# A minibinder against a DinB-like domain-containing protein

The target was a DinB-like domain-containing protein from Weissella.

Target sequence: MRKQHPFNFEKWYQFLVNAEGVQIPWVEGEHMTTHPVYDDQMVSLVRSFEWSDYYDQNYDRTLHQKGLDQLREEEVDMIARTSHDFRELRAVTSVIIHEERHLEGMWAAMLEKGILLRLLQRLESQTPTDFLGPNY

Starting binder sequence: VTYKEVEKAFERILEDFKPYGLLVFAYKYALKRLLKLVRKVASEEIVKKAEKLYKKMQKKIEELAKQ

Modelled complex:
Amino acid sequence: MRKQHPFNFEKWYQFLVNAEGVQIPWVEGEHMTTHPVYDDQMVSLVRSFEWSDYYDQNYDRTLHQKGLDQLREEEVDMIARTSHDFRELRAVTSVIIHEERHLEGMWAAMLEKGILLRLLQRLESQTPTDFLGPNY
Amino acid sequence: VTYKEVEKAFERILEDFKPYGLLVFAYKYALKRLLKLVRKVASEEIVKKAEKLYKKMQKKIEELAKQ
């Protein structure tokens, strides 16, 4: 029997609703750097998503195959509001979750503008009924 | 803080963009956060120069993203 790692969408929605419109704190670092300070709930959300079956470990390949090689904020928000493509939604959410390690500030932008909330709501709504139980 | 230090910090963000440009807006946002730091710690003269550099680099990221 294949091990499943569900993601509890409902757990995070109130946090994400409360984060919209609220500027994330930033602190000074060394050598002309600045770093966002995230609520522990954001860190926990990220860990939960990356552990779940929703995380697309090959999101760069998925995005490339769909012609989404270089995403703009407007494109991400459009996908969040309108997409019916479960694989697209997984890949876009996964790239946002993962790429913070590369350049800090991704989560801050997505939290402040409500885009992560909309992405997760859309992703949940487009989840195939057999995704979490592929053989029923 | 010197303008040369500020300029190098902006340029480093742009250098990182080229190989990792999947999320264009992340780099535009990083430039915005760096400008806010510059406004906090640098002289008015340096801030004015950095604001010009910021706008230039925002446009450059858009140009690179369309290639």

All structures described here were modeled, and every effect on binding is a computed estimate that has not been tested by experiment.

## 1. A30R/V41A

Relative to the starting design, A30R/V41A was predicted to disfavor complex formation. The mutations added a long, charged side chain to the binder's second helix and shortened a hydrophobic one. Neither design could be placed reliably on the target, so contacts offered no explanation. The starting design remained the incumbent.

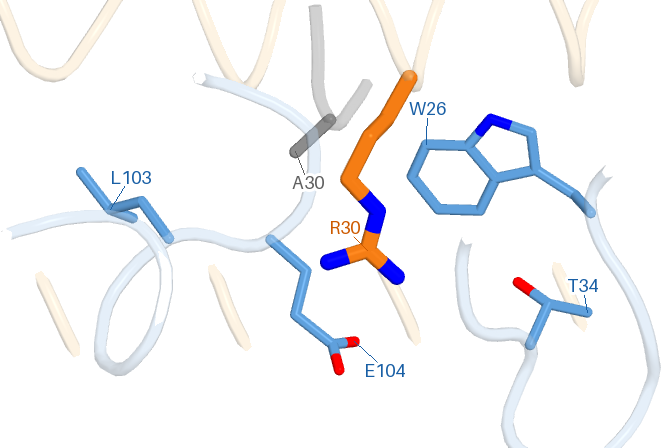
A30R, with the old side chain in gray, the new one in orange, and target Trp26, Thr34, Leu103 and Glu104 in blue. Only one of the repeated predictions is pictured each time, with dashes for its possible hydrogen bonds; the text follows the consensus of the predictions, so the two can differ.

## 2. K40Q

With K40Q made, recognition of the target was expected to continue essentially unaltered. The mutation removed a positive charge from the second helix while keeping a polar side chain. The binding geometry stayed uncertain, and the binder retained Lys40.

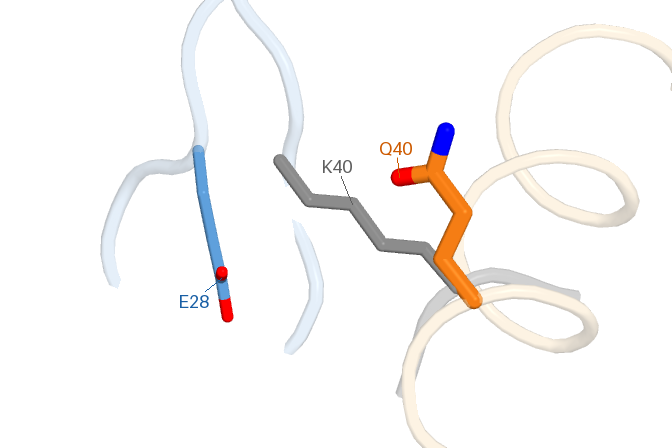
K40Q shown with target Glu28.

## 3. A26T

The modeled interaction of the A26T variant kept roughly the strength of the incumbent's. Although the incumbent had no dependable placement, this variant set Thr26 of its second helix against target Leu103. A small, branched side chain thus seemed tolerable there, but it brought no clear advantage and was not adopted.

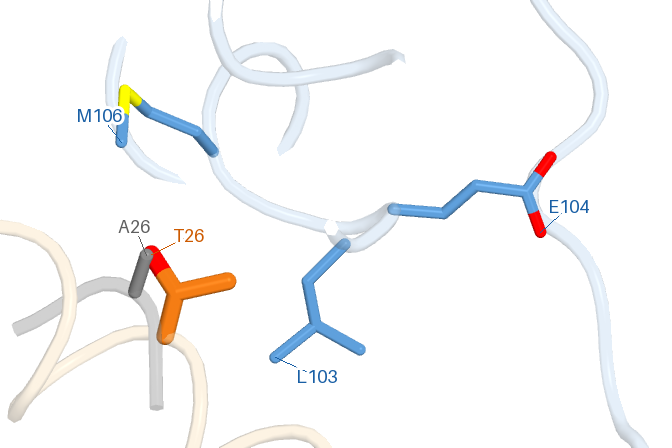
A26T with target Leu103, Glu104 and Met106.

## 4. F25A

With F25A, predicted affinity for the target decreased. Alanine stripped an aromatic ring from the beginning of the second helix. Useful hydrophobic surface may have gone with it, but neither complex was defined well enough to show this. The binder kept Phe25.

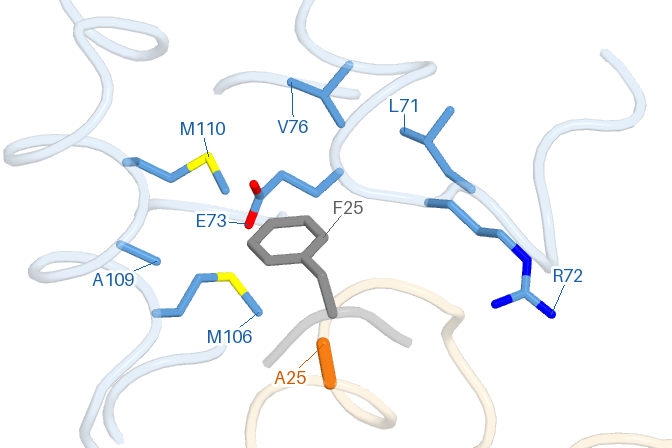
F25A with target residues including Arg72, Glu73, Val76 and Met110.

## 5. V6L

In this binder, V6L reduced predicted binding. The mutation lengthened a hydrophobic side chain in the first helix. With the binder's orientation unresolved before and after, the cause could not be traced, and the variant was set aside.

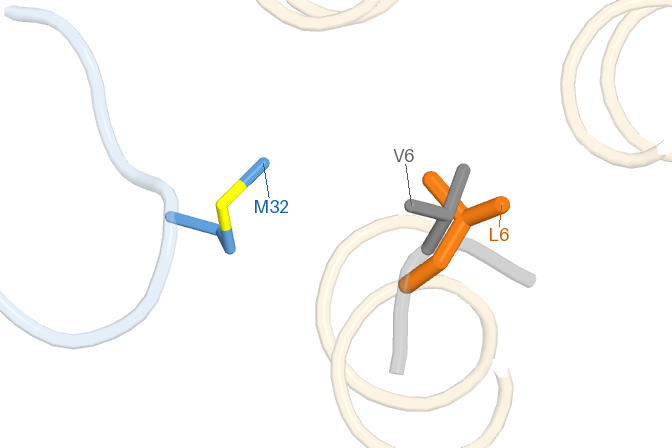
V6L shown with target Met32.

## 6. G21M/E62Y

Compared with the incumbent, G21M/E62Y seemed in the models to disfavor complex formation. Methionine replaced a flexible glycine in the loop between the first two helices, and tyrosine replaced an acidic residue in the third. No trustworthy geometry emerged to distinguish their effects, and both were dropped.

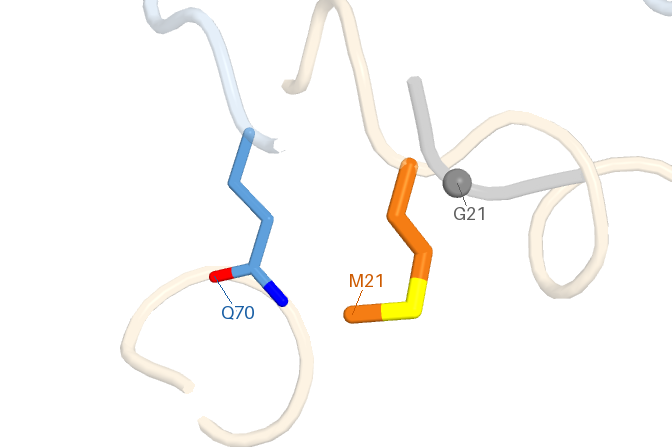
G21M shown with target Gln70.

## 7. A30V

Once A30V was made, recognition of the target was predicted to improve. The binder now took up a defined position, with Val30 of its second helix resting against target Leu103. Valine's compact hydrocarbon plausibly suited that leucine better than the smaller alanine or the charged arginine, although arginine had been tried only alongside V41A. The variant became the incumbent.

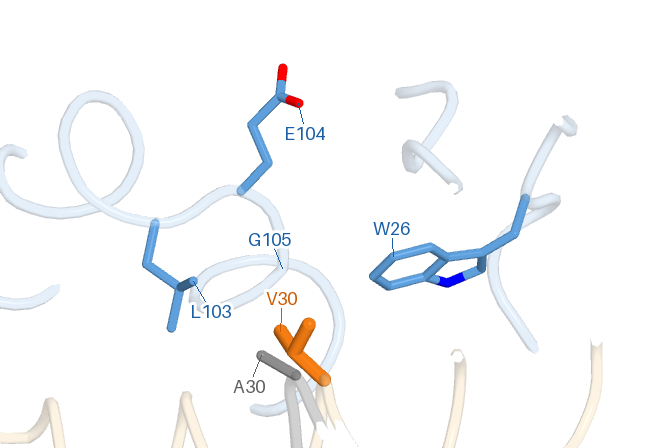
A30V with target Trp26, Leu103, Glu104 and Gly105.

## 8. P19N/R33K

The computed interaction of the P19N/R33K variant gained strength over the incumbent's. At the end of the binder's first helix, Pro19 had made a backbone hydrogen bond to target Gln70, whereas Asn19 had no persistent partner. In the second helix, Lys33 preserved the arginine's packing against target Trp26 but lost its hydrogen bond to target Gln23.

Contacts around the loop also changed. The backbone of binder Gly21 took over the bond to Gln70, while binder Tyr20 and Leu23 met target His102 and Leu71, respectively. Binder Leu22 left target Val76, Ile96 and Met106. A better-seated loop may have explained the gain, though neither mutation could be credited alone. Both were carried forward.

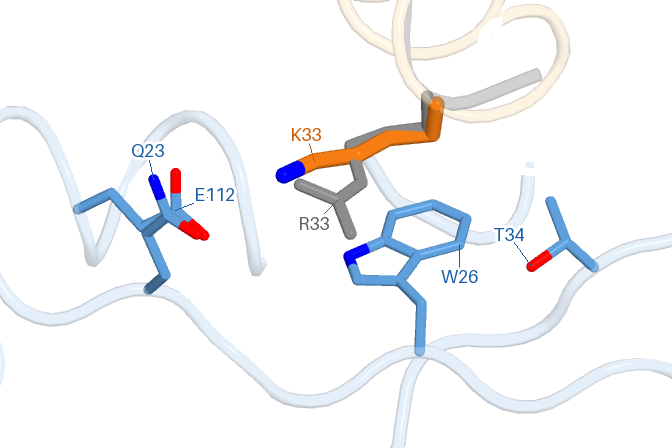
R33K with target Gln23, Trp26, Thr34 and Glu112.

## 9. V38I/L64N/A65G

After V38I/L64N/A65G, affinity was expected to decrease. Position 38 in the second helix only grazed target Met32 with either side chain, and position 64 in the third stayed equally marginal to target Gln70. Binder Gly65 formed a backbone hydrogen bond to target Arg72, which alanine had merely brushed, and binder Leu23 reached target Glu99.

These contacts did not account for the decline. Asparagine and glycine are poor helix formers, so a less stable third helix was one possibility. The incumbent stood.

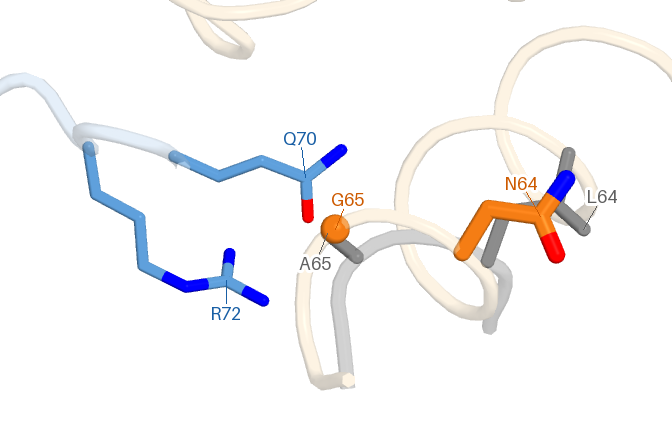
A65G and L64N with target Gln70 and Arg72.

## 10. Y29I

Y29I reduced the modeled binding. Tyr29 of the binder's second helix had lain against target Trp26, Ala108, Ala109 and Glu112, and had hydrogen-bonded to that glutamate. Isoleucine made only glancing contact with target Glu73 and Ala109. The site apparently favored the reach, flat ring and polar tip of tyrosine, which was retained.

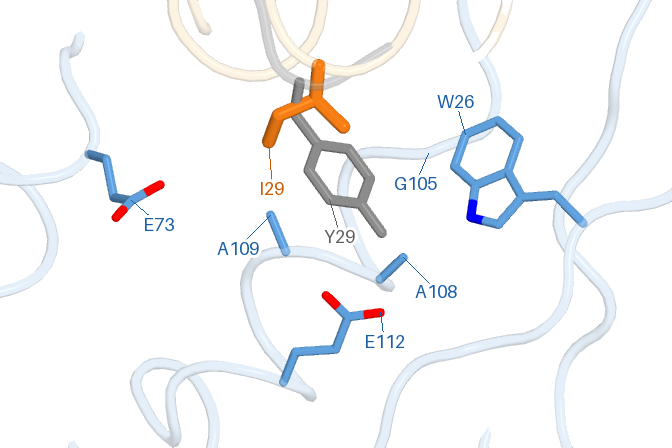
Y29I with target residues including Trp26, Ala108, Ala109 and Glu112.

## 11. N19K/L23N/S43D

Relative to the incumbent, N19K/L23N/S43D was computed to disfavor complex formation. Binder positions 19 and 43 had no lasting contact with the target before or after. Loop residue Leu23, however, had nestled among target Leu71, Val95, Ile96 and Met106, of which asparagine kept only Met106. Placing a polar amide in this hydrophobic patch was the likeliest cause, although it was not tested separately. None of the mutations was kept.

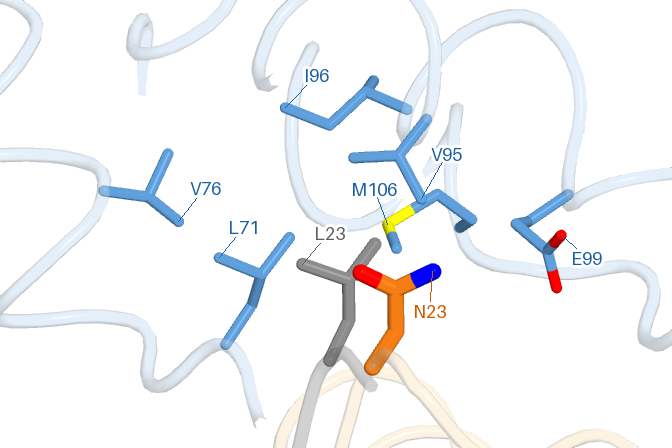
L23N with target residues including Leu71, Val95, Ile96 and Met106.

## 12. Y27A

With Y27A in place, predicted recognition deteriorated. Tyr27 in the binder's second helix had leaned on target Leu103, which alanine could scarcely reach. Binder Phe25 picked up target Ala109, but this apparently failed to compensate for uncovering the leucine. Tyrosine stayed.

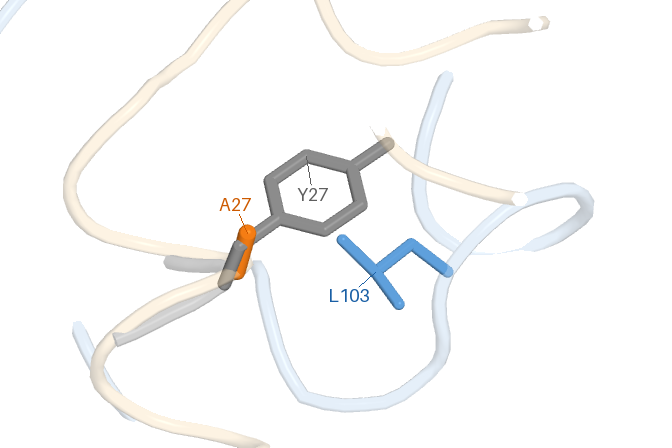
Y27A shown with target Leu103.

## 13. E5D/D16K/L22K

The interaction made by the E5D/D16K/L22K variant was predicted to gain strength. In the binder's loop, Lys22 kept the leucine's contacts with target Tyr59 and Val95 and its main-chain hydrogen bond with target Leu71. It gave up target Asp69 and formed a salt bridge with target Asp60. Lysine seemed well matched to this site, offering a hydrocarbon stem for packing and a charged tip for the carboxylate.

In the first helix, Asp16 had only skimmed target His102, whereas Lys16 hydrogen-bonded to its backbone and lay against target Leu103. Position 5 remained at the fringe of target Met32. Binder Ile13 also gained Leu103, and binder Leu23 added target Glu99 and Met110. The mutations entered the incumbent together, their individual shares unresolved.

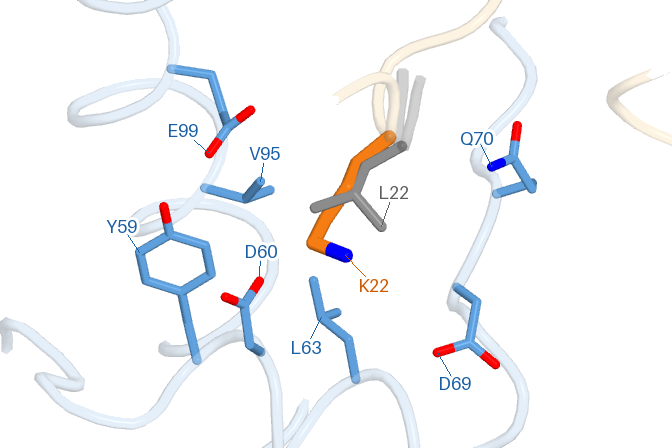
L22K with target residues including Tyr59, Asp60, Asp69 and Val95.

## 14. Y27F

With Y27F, computed affinity fell. Phenylalanine contacted target Leu103 and Met106 just as tyrosine had, yet binder Ile13 and Lys16 lost their packing against Leu103, and binder Leu23 lost target Glu99. The hydroxyl may have helped position nearby side chains, since the ring's own contacts did not explain the result. The mutation was rejected.

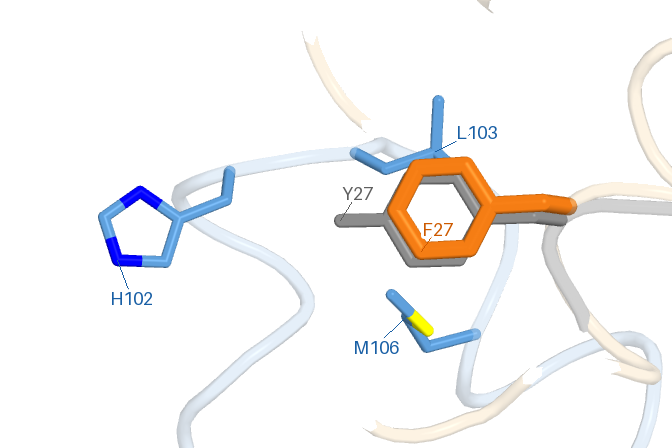
Y27F with target His102, Leu103 and Met106.

## 15. V41L

In this binder, V41L did not appreciably alter predicted binding. Near the end of the second helix, valine had touched target Met32, and the longer leucine met target Glu28 instead. The exchange appeared to be an even one, and Val41 was left in place.

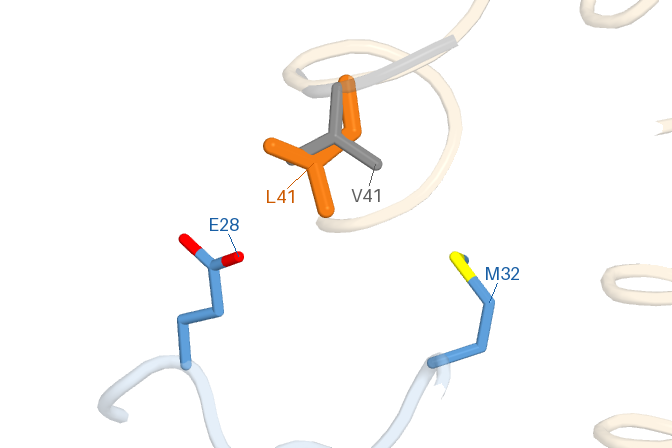
V41L with target Glu28 and Met32.

## 16. K16A

Against the incumbent, K16A seemed to leave modeled complex formation largely unaffected. Alanine lost the hydrogen bond to the backbone of target His102 and made only faint contact with that residue and target Leu103. Meanwhile binder Lys22 reached target Leu63, and both it and binder Leu23 formed backbone hydrogen bonds to target Glu99.

Lys16 therefore looked dispensable, either because it contributed little or because the loop compensated. Removing the original aspartate might still have mattered. The incumbent kept its lysine.

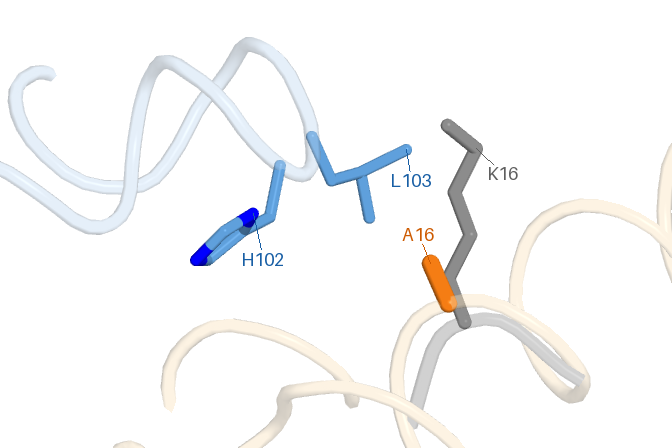
K16A with target His102 and Leu103.

## 17. F25Y

Following F25Y, recognition of the target was expected to improve. Binder Phe25 had sat against target Arg72, Glu73, Val76, Met110 and Ile115. Tyrosine kept Glu73 and traded the others for target Ala109 and Lys113. Elsewhere, binder Lys22 gained target Leu63, while binder Lys16, Leu23 and Tyr27 lost packing with target Leu103, Glu99 and Met106, respectively.

A ring with a polar tip may have suited the charged neighbors while preserving the bulk that alanine had lacked, although no hydrogen bond from Tyr25 to the target was seen. This variant became the incumbent.

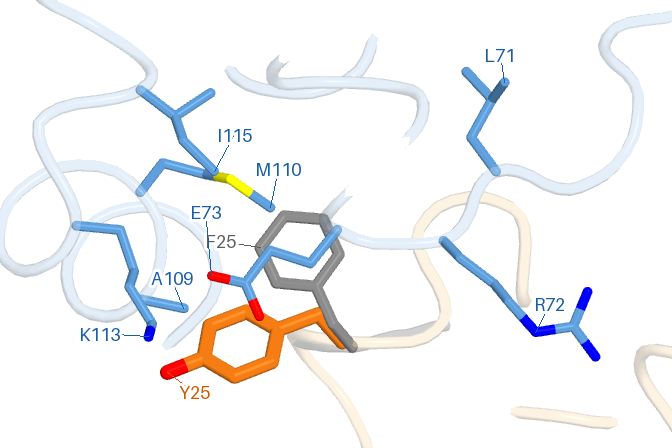
F25Y with target residues including Glu73, Ala109, Met110 and Lys113.

## 18. A26K/Y27S

The predicted interaction of the A26K/Y27S variant lost a great deal of strength against the incumbent's. In the binder's second helix, Lys26 kept alanine's contact with target Met106, added target Leu103, and hydrogen-bonded to the target backbone at Glu99 and Leu103. Ser27 retained little of tyrosine's contact with Leu103. Binder Lys16 and Tyr25 gained target Leu103 and Met110, respectively, but binder Lys22 lost target Leu63, and binder Leu23 lost target Val95 and Met110.

A long lysine where alanine and threonine had fitted may have displaced the loop, compounding the loss of the ring at position 27. The effects were not separated, and both mutations were discarded.

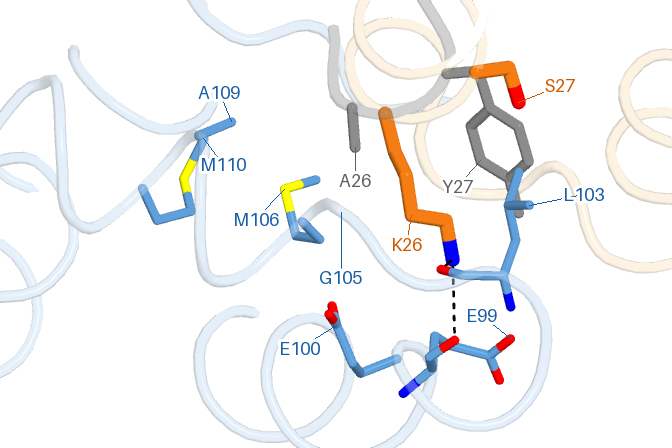
A26K and Y27S with target residues including Glu99, Leu103, Met106 and Met110.

## The final design and the target's preferences

The best design overall was variant 17, which carried E5D/D16K/P19N/L22K/F25Y/A30V/R33K and was predicted to bind far better than the starting design.

Final binder sequence: VTYKDVEKAFERILEKFKNYGKLVYAYKYVLKKLLKLVRKVASEEIVKKAEKLYKKMQKKIEELAKQ

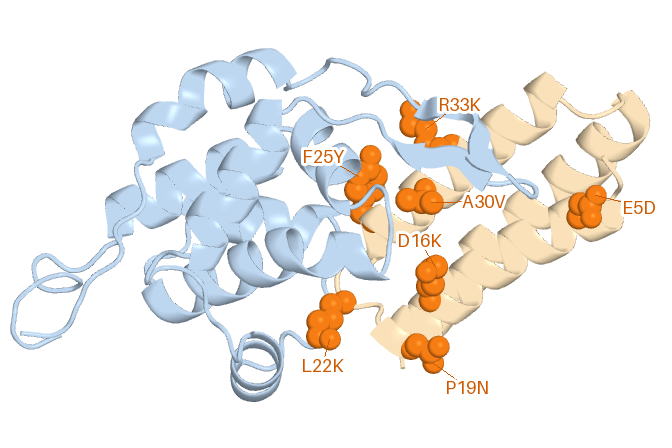
The whole final complex, with the target in pale blue, the binder in pale orange, and side chains that differ from the start as orange spheres.

The predictions favored a binder anchored by its first loop and second helix. In the loop, they favored a hydrophobic Leu23 among target Leu71, Val95, Ile96, Met106 and Met110, beside a Lys22 that paired with target Asp60. Backbone hydrogen bonds joined binder Gly21 to target Gln70, and binder Lys22 and Val24 to target Leu71.

Along the second helix, single mutations supported tyrosine at position 25 beside target Glu73 and Lys113, at 27 against target Leu103, and at 29, where it hydrogen-bonded to target Trp26 and Glu112. The models also favored valine at 30 against Leu103 and accommodated a small residue at 26. Farther out, binder Ala9, Leu37, Val38 and Val41 offered nonpolar surface to target Met32, and binder Glu62 formed a salt bridge with target Arg72. Binder positions 16, 40 and 41 each tolerated a substitution.

The predictions argued against removing the rings at 25, 27 or 29, or even the hydroxyl at 27. Less certainly, because the mutations came in combinations, they disfavored a polar residue at 23 and long, charged residues at 26 or 30. Extra hydrogen bonds did not secure better predicted binding when hydrophobic packing was given up along the way.